Nanobody mutations against MORN repeat-containing protein 3

Target, MORN repeat-containing protein 3: MPYVKRPPTAEPLVKLWDRKAQKYGLHHTVYSVNGDQYTGEWMDNKKHGKGKQVWKRAGIVYDGDWRCGKRDGFGTLSRMDPETKEYTRVYVGSWRNDKKEGAGSYFYSASAFYEGQWSGDERSGWGRMQYENGELYEGEWLRDKHHGEGLILLANGNRFVGTWSDGKKNGHGQLFFLDRGQLYEGFWVDDVAKCGSISDFGRETAVRPTVYPIPKVCLQDSQAVLMEAQAYFTEDEEKSAEITESVHKQYSP

Starting nanobody and first baseline, numbered sequentially: EVQLLESGGGEVQPGGSLRLSCAASGFISRISFMSWYRQAPGKQREWVSTIEGFGFAIYAESVKGRFTISRDNAKNTLYLQMSSLRAEDTAVYYCAKKRFGFSLRALGGASWGQGTLVTVKP

The predicted pose of the binder on its target:
């Protein structure tokens, strides 16, 4: 005999009423042992539909959609500000299985935020980020890093437009020196400009244009010449070290 | 892929004005560069103006002060306001989106519209 199953017994009336009173469609607050709170809808004794969850210890509130006990759909996450003692938004957007997923906005501070796509709690896809220092990146993201096509806008209006890999400039790019009316078109490897050309660009609107315009030089095939030079520079690590040092440095005198 | 459709061309007297429009049939990011080019009869296509989604715009010397490029990112539409038109401005005007990695003034890397004819009577 592999095993014997006991015959079904009639459930006590108390257990039957407990099952019938299972949390389904209730909207009053439910407190857990540690003081966490949930106000909202239920299905099959799991958070479902619209609901507000308070995690008092962590100082966090979620208000939005739930599915099978997990945040899923649209919702707002807020955190207690230690100075004002008020909850302020941290994330507004889509969720899937308790992770940020799809479109959403994340607020790192009053002046730093991300708007764009998310995958598994990581910025991934097309997005726009304003940084604390006033810089703005717009473009593709992969696993919380600048990736693919993107622009970074500096506070002085100068900007880089090009390709990115693992958060670094990598591939063809254009660096606009709008303050002096010049354009550098070149090739980058891991944030290091390897080769390129510079020309006048927007000189008439520049704040501090150079004294003399750059002489125009006509190449038969400027793109082919650039590609040939890029191949040369990828094998010269001494030159890349010099450029890397100048590009990497953040100076405060 | 984005498709571009120009409109607003026509005949005008010297000193007159026209406003060209270019409607895009897909997403154009704010980091993309949009341009106007033109091609006069018997001549090579030439760059007229370029604008990016954050408002920076530049112009060919021949149209500076007379032409104004603008874009409405919400409507995916590029405009060229032309004023003080001259006979030498007669051309087919093309809207273009520049692919990344190509020089902004050059013809290479452009995705073109079909063009709209502007005729300024001599």
């Amino acid at each position: 005999m592999p095993y014997v199953k006991r015959p079904p017994t009639a459930e006590p009336l108390v257990k039957l009423w407990d099952r019938k009173a299972q949390k389904y469609g209730l909207h009053h607050t439910v407190y857990s042992v540690n003081g966490d709170q949930y106000t909202g809808e239920w299905m099959d004794n799991k958070k479902h539909g619209k609901g507000k969850q308070v995690w008092k210890r962590a100082g966090i509130v979620y208000d939005g959609d739930w599915r099978c006990g997990k945040r899923d759909g649209f919702g707002t996450l807020s955190r207690m500000d230690p100075e004002t003692k008020e909850y302020t938004r941290v994330y507004v957007g889509s969720w899937r299985n308790d992770k940020k997923e799809g479109a959403g906005s994340y607020f790192y501070s009053a002046s730093a935020f991300y708007e764009g796509q998310w995958s598994g709690d990581e910025r991934s896809g097309w997005g726009r980020m304003q940084y604390e220092n006033g810089e703005l990146y717009e473009g593709e993201w992969l696993r919380d890093k600048h990736h693919g096509e993107g622009l970074i806008l500096l506070a002085n209006g100068n900007r880089f437009v090009g390709t990115w890999s693992d958060g670094k400039k990598n591939g063809h790019g254009q660096l606009f020196f709008l303050d002096r009316g010049q354009l550098y078109e070149g090739f980058w490897v891991d944030d290091v400009a390897k080769c390129g050309s510079i020309s006048d660009f927007g000189r008439e609107t520049a704040v501090r244009p150079t004294v003399y315009p750059i002489p125009k030089v006509c190449l038969q095939d400027s793109q082919a010449v650039l590609m040939e030079a890029q191949a040369y520079f990828t094998e010269d690590e001494e030159k890349s070290a010099e450029i890397t040092e100048s590009v990497h440095k953040q100076y405060s005198p | 892929e984005v498709q571009l459709l120009e409109s607003g061309g026509g005949e005008v007297q010297p000193g007159g004005s026209l406003r060209l429009s270019c409607a895009a049939s897909g997403f154009i990011s704010r980091i993309s560069f949009m341009s106007w080019y033109r091609q006069a009869p018997g001549k090579q296509r030439e760059w007229v103006s370029t604008i990016e989604g954050f408002g920076f715009a530049i112009y060919a010397e021949s149209v500076k002060g007379r032409f104004t490029i603008s874009r409405d990112n919400a409507k995916n539409t590029l405009y060229l306001q032309m004023s003080s038109l001259r006979a030498e401005d007669t051309a087919v005007y093309y809207c273009a989106k520049k692919r990344f990695g190509f020089s902004l003034r050059a013809l290479g890397g452009a995705s073109w519209g079909q063009g709209t004819l502007v005729t300024v009577k001599p």

Every structure here, and every gain, loss or lack of change in binding, is computed rather than measured.

1. Problem: Binder Arg30, in CDR1, forms a salt bridge with target Glu138 but lies near the like-charged target Arg128. With R30Q, would predicted binding get stronger? Solution: No, it would weaken. The mutant has no reliable pose. Neutral glutamine cannot form the salt bridge, which probably matters more than the repulsion.

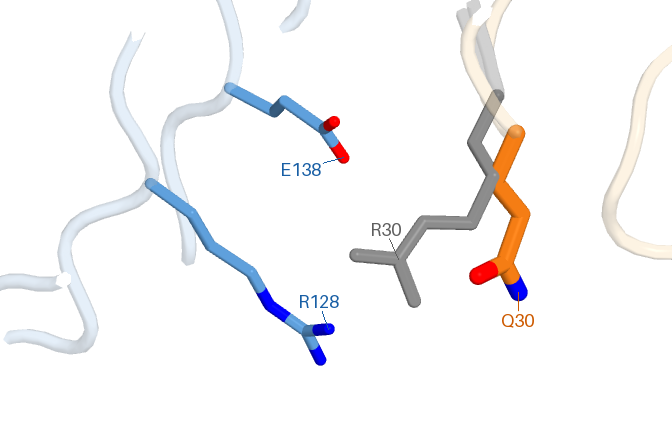
R30Q is shown with the old side chain gray, the new one orange, and target Arg128 and Glu138 blue. Dashes in these pictures mark polar contacts in a single prediction; some don't hold up in repeat predictions, and the text doesn't count them.

2. Problem: Binder Phe56, in CDR2, rests against target Leu178 and Phe201. Is F56V predicted to bind less well than the baseline? Solution: No, about as well, and the baseline stays. Valine keeps both partners and adds target Arg159 and Phe176, while CDR3 gains hydrogen bonds. An aromatic ring seems unnecessary here.

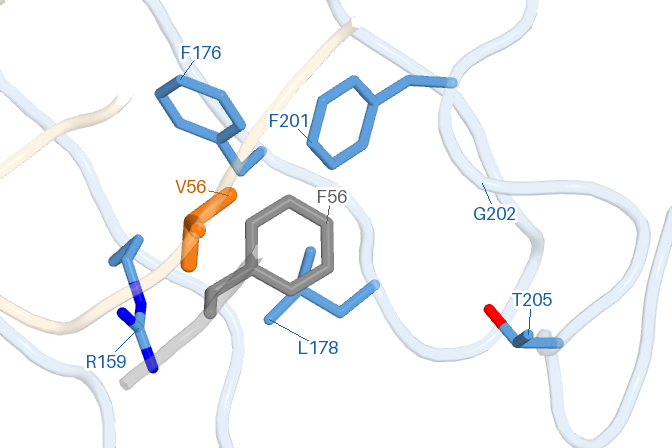
F56V is shown with target Arg159, Phe176, Leu178 and Phe201.

3. Problem: In CDR3, binder Phe100 contacts target Glu149, Val161 and Gly162, and binder Leu104 contacts target Phe176 and Phe201. Would F100T/L104H make predicted binding worse or better? Solution: Worse. No dependable complex emerges. Both mutations put polar groups against largely nonpolar surfaces, so either could be responsible.

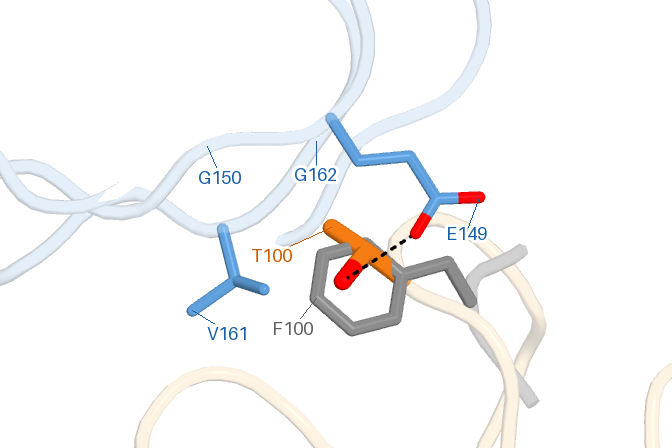
F100T is shown with target Glu149, Val161 and Gly162.

4. Problem: Binder Arg30 pairs with target Glu138, while binder Phe33, also in CDR1, covers target Val161 and Phe176. Is R30H/F33V expected to make the binder stickier? Solution: No, less sticky. Its placement is uncertain, but a lost salt bridge, reduced hydrophobic coverage or both could explain the decline.

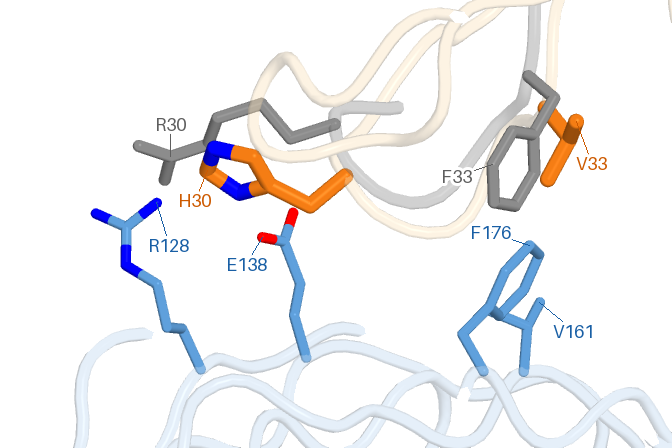
R30H/F33V is shown with target Arg128, Glu138, Val161 and Phe176.

5. Problem: Binder Tyr59, in CDR2, has no consistent target contact, whereas binder Leu104 meets target Phe176 and Phe201. Would Y59L/L104G hurt the predicted grip? Solution: Yes, it would weaken it. No trustworthy pose results. Glycine offers those rings no side chain, a plausible cause, although Y59L could act indirectly.

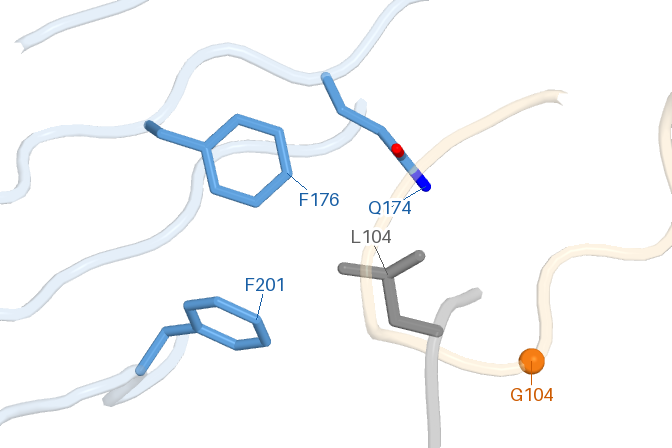
L104G is overlaid on the baseline pose beside target Gln174, Phe176 and Phe201.

6. Problem: Binder Phe100 lies on target Glu149, Val161 and Gly162, and binder Leu104 on target Phe176 and Phe201. With F100V/L104Y, would predicted binding get stronger? Solution: Yes, and this mutant becomes the baseline. Val100 keeps the same partners, and Tyr104 leans on target Phe201. Valine apparently suffices, and tyrosine may suit its aromatic neighbor, but their contributions cannot be separated.

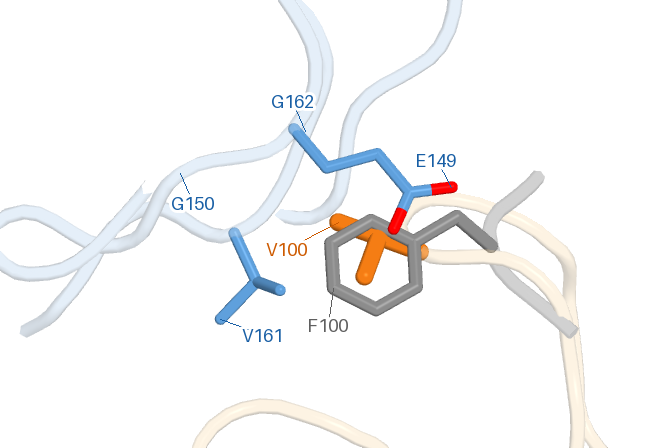
F100V is shown with target Glu149, Val161 and Gly162.

7. Problem: Binder Phe56 contacts target Leu178 and Phe201, and binder Gly101 grazes the target strands at Val161, Gly162 and His172 through Gln174. Is F56D/G101L predicted to bind less well than the baseline? Solution: Yes, far less well. The binder cannot be placed reliably. Aspartate may bury a charge among hydrophobic groups, and leucine may crowd the strands.

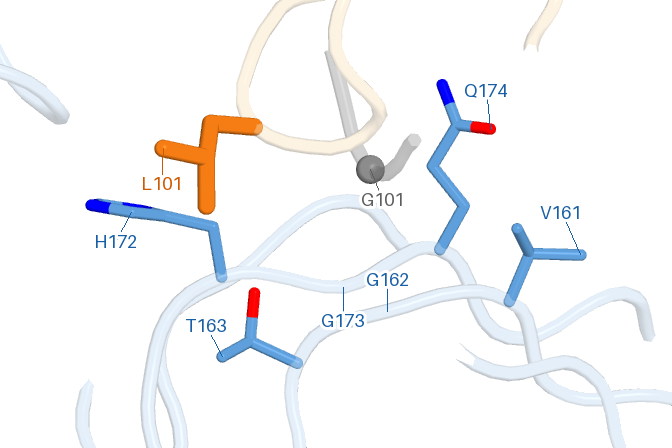
G101L is shown with target Val161, Gly162, His172, Gly173 and Gln174.

8. Problem: Binder Val100 sits against target Glu149, Val161 and Gly162. Would V100R make predicted binding worse or better? Solution: Far worse. No convincing pose is found. Despite the nearby glutamate, a long, charged side chain probably fits poorly against this strand surface.

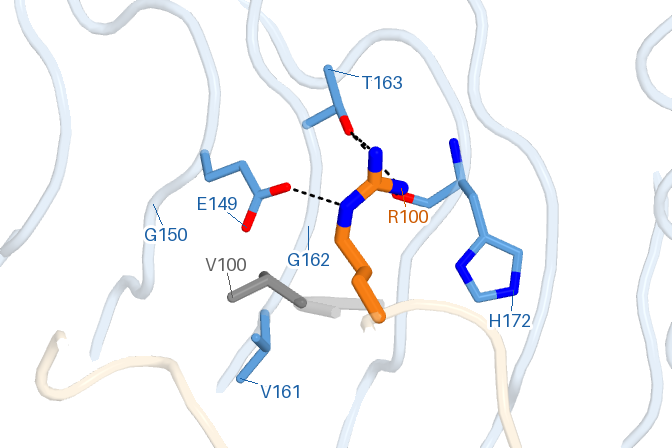
V100R is shown with target Glu149, Val161, Gly162 and His172.

9. Problem: Binder Arg30 bridges to target Glu138, while binder Arg105, in CDR3, only brushes target Ser199 and Asp200. Is R30D/R105H expected to make the binder stickier? Solution: No, far less sticky. The new contacts are uncertain. Aspartate likely turns attraction to Glu138 into repulsion, though R105H may contribute.

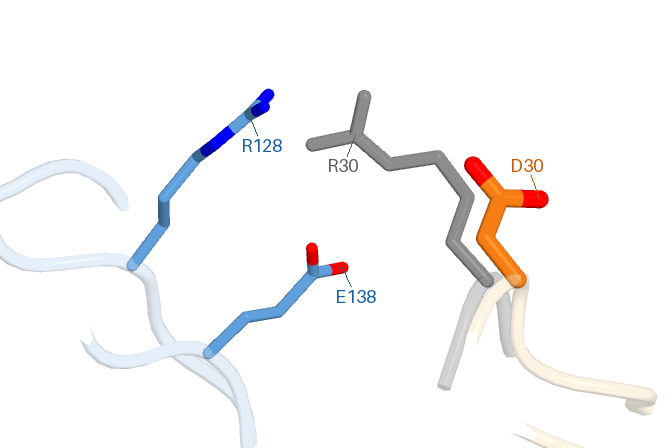
R30D is shown with target Arg128 and Glu138.

10. Problem: Binder Phe56 touches target Leu178 and Phe201. Binder Phe102 touches target His172 and Gln223 and has a backbone hydrogen bond to target Gln174. Would F56L/F102L hurt the predicted grip? Solution: No, it would improve it, making this the baseline. Leu56 meets target Arg159, Phe176 and Leu178, while Leu102 retains the His172 contact and Gln174 bond. Binder Gly101 now bonds backbone to backbone with target Gly173, and binder Tyr104 reaches target Leu183. Either leucine may help CDR3 settle against the strand.

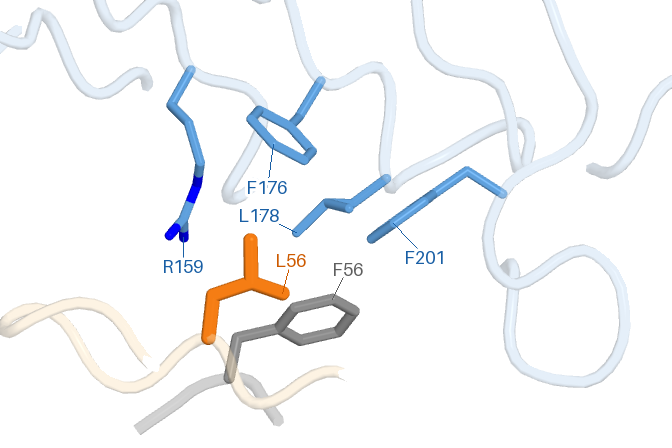
F56L is shown with target Arg159, Phe176, Leu178 and Phe201.

11. Problem: Binder Phe54, in CDR2, lies across target Leu136, Glu138 and Leu151. With F54Y, would predicted binding get stronger? Solution: Yes, and the mutation joins the baseline. Tyr54 keeps those contacts, adds target Leu153 and hydrogen-bonds to Glu138. Binder Tyr104 also gains a backbone hydrogen bond to target Gln174. The hydroxyl probably helps by engaging the carboxylate while the ring preserves the packing.

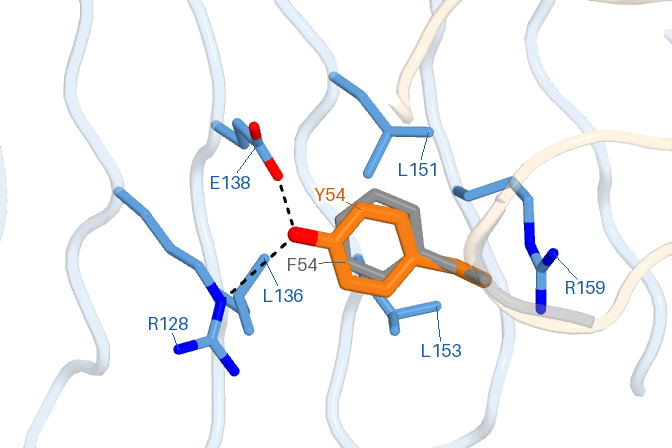
F54Y is shown near target Leu136, Glu138, Leu151 and Leu153, with the earlier binder overlaid on the mutant's pose.

12. Problem: Binder Ile31, in CDR1, nestles among target Trp126, Glu138, Glu149, Gly150 and Leu151, and binder Ser103 hydrogen-bonds to target Glu185. Is I31R/S103Y predicted to bind less well than the baseline? Solution: Yes, far less well. There is no dependable pose to inspect. Arginine may disrupt the close packing, and tyrosine may be too long to reproduce serine's bond.

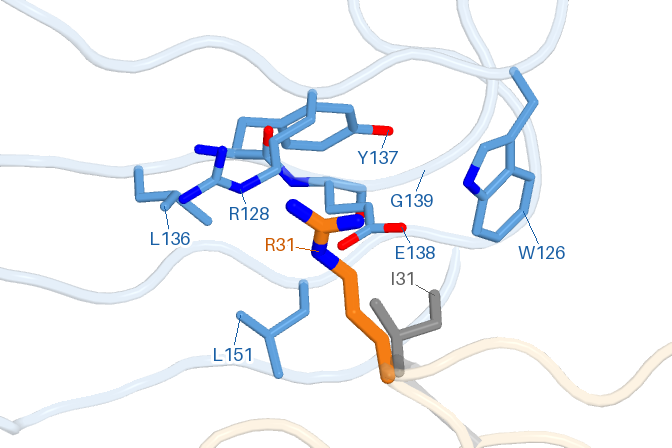
I31R is overlaid on the baseline pose beside target Trp126, Glu138 and Leu151.

13. Problem: Binder Ile58, in CDR2, contacts target Phe201, and binder Ser103 bonds to target Glu185. Would I58L/S103N make predicted binding worse or better? Solution: Worse. Leu58 still meets Phe201, but Asn103 only skims target Gln174 and Glu185, and binder Tyr104 loses its backbone bond to Gln174. The missing hydrogen bonds are the likelier cause, though I58L is not tested alone.

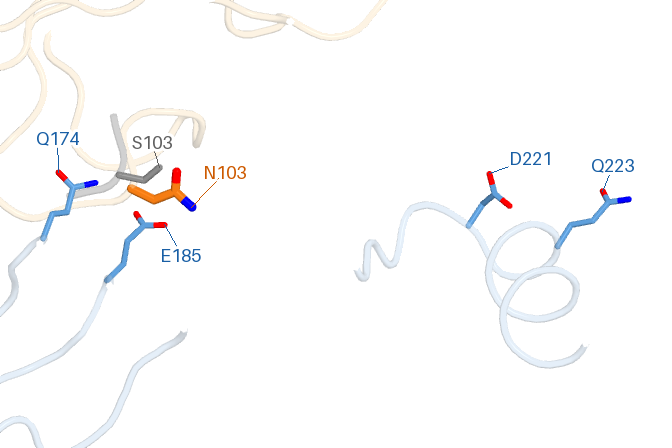
S103N is shown with target Gln174, Glu185, Asp221 and Gln223.

14. Problem: Binder Ser103 makes its hydrogen bond to target Glu185 from within CDR3. Is S103H alone expected to make the binder stickier? Solution: No, less sticky. His103 presses against Glu185 without that bond. Binder Phe33 and Leu102 lose contact with target Val161 and His172, respectively, and binder Gly101 loses its bond to target Gly173. The larger side chain seems to displace the loop.

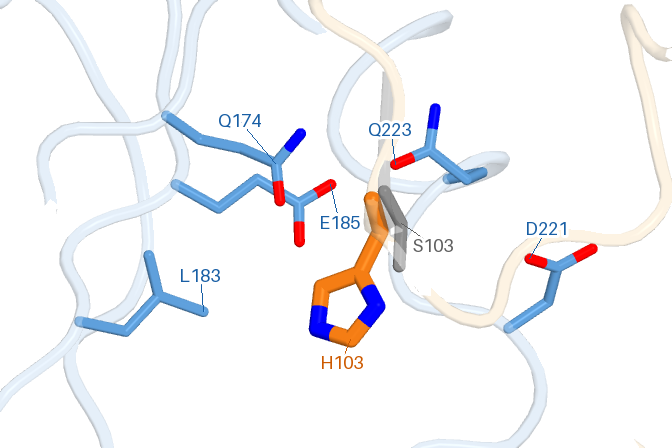
S103H is shown with target Gln174, Leu183 and Glu185.

15. Problem: Binder Arg30 pairs with target Glu138, and binder Ile31 touches target Trp126, Glu138, Glu149, Gly150 and Leu151. Would R30N/I31T hurt the predicted grip? Solution: Yes, it would weaken it. Asn30 makes a hydrogen bond in place of the salt bridge, and Thr31 no longer reaches Glu149 or Gly150. CDR3 also loses its bond to target Gly173 and its contact with target His172. Reduced charge attraction and looser packing may both contribute.

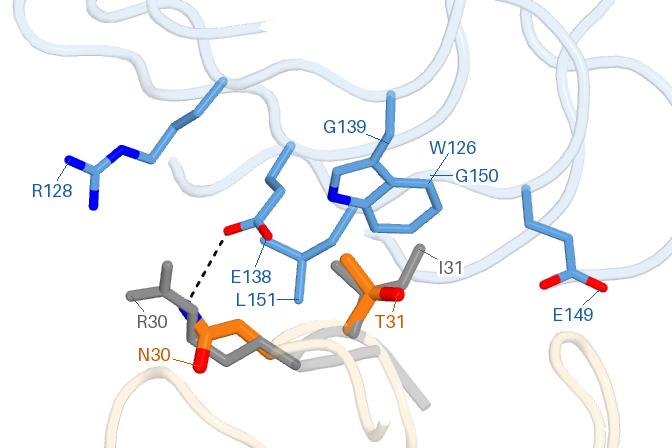
R30N/I31T is shown with target Trp126, Glu138, Glu149 and Leu151.

16. Problem: Binder Glu52, in CDR2, forms a salt bridge with target Arg159, and binder Val100 contacts target Glu149 and Gly162. With E52Q/V100H, would predicted binding get stronger? Solution: No, it would weaken. Gln52 and the backbone of binder Tyr54 hydrogen-bond to Arg159, while His100 bonds to Glu149 and adds target Val161. These gains apparently fail to offset losing the salt bridge, CDR3's contact with target His172, and the backbone bonds of binder Gly101 and Tyr104.

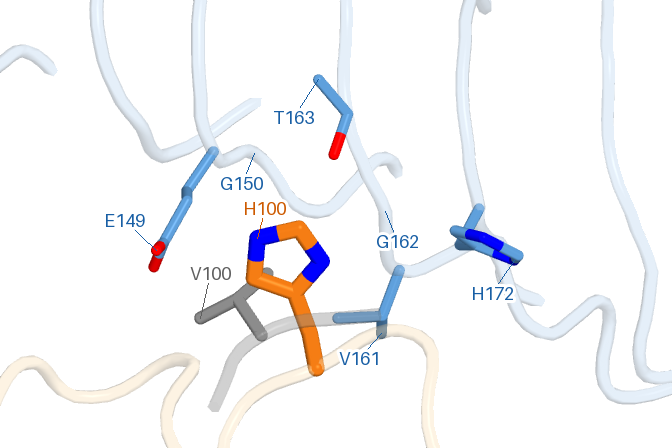
V100H is shown with target Glu149, Val161, Gly162 and His172.

17. Problem: Binder Glu52 pairs with target Arg159. Is E52R predicted to bind less well than the baseline? Solution: Yes, far less well. No reliable complex is obtained. Reversing the charge most likely replaces the salt bridge with repulsion between arginines.

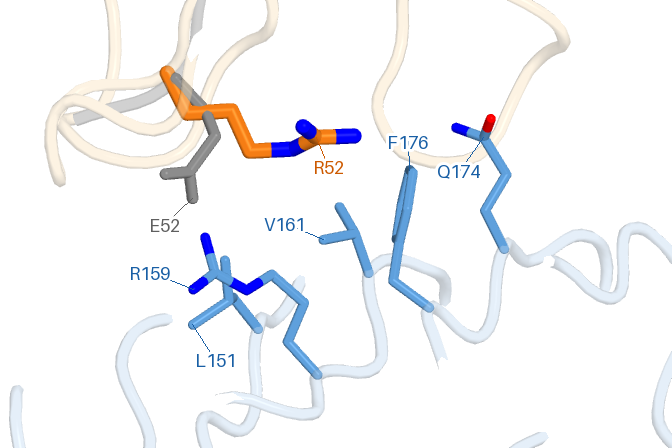
E52R is overlaid on the baseline pose beside target Arg159, Val161 and Phe176.

The best design overall is mutant 11, which carries F54Y/F56L/F100V/F102L/L104Y. It has a confidently modelled interface and is predicted to bind far better than the start.

Its sequence: EVQLLESGGGEVQPGGSLRLSCAASGFISRISFMSWYRQAPGKQREWVSTIEGYGLAIYAESVKGRFTISRDNAKNTLYLQMSSLRAEDTAVYYCAKKRVGLSYRALGGASWGQGTLVTVKP

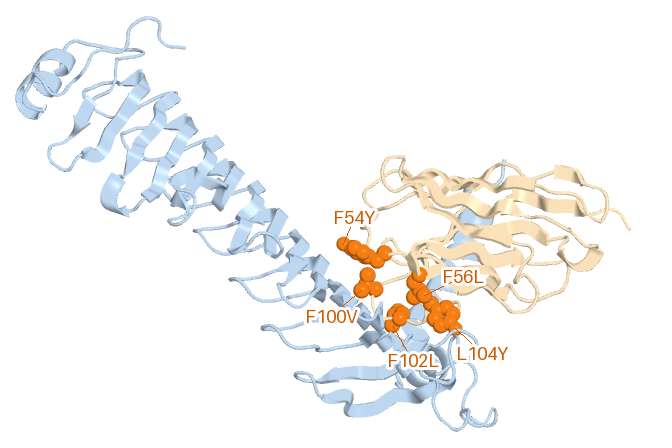
The final complex shows the target in pale blue, the binder in pale orange, and side chains that differ from the start as orange spheres.

Against this target, the predictions favor hydrophobic packing across its strands, supported by matched charges: binder Arg30 opposite target Glu138, and binder Glu52 opposite target Arg159. They favor keeping binder Ile31 against target Trp126 and Leu151, and binder Phe33 against target Val161 and Phe176, although both are varied only alongside other mutations. Binder position 54 prefers tyrosine to phenylalanine, and position 56 accepts several hydrophobic side chains.

In CDR3, the favored combination is Val100, Gly101, Leu102, Ser103 and Tyr104. It lays the binder's backbone along target Gly173 and Gln174, offers a small hydrogen-bond donor to target Glu185, and sets a ring against target Phe176, Leu183 and Phe201. The predictions argue most directly against removing the positive charge at binder position 30, placing arginine at 52 or 100, and enlarging Ser103. Paired mutations also suggest avoiding charge at 31 or 56, bulk at 101, and glycine or histidine at 104.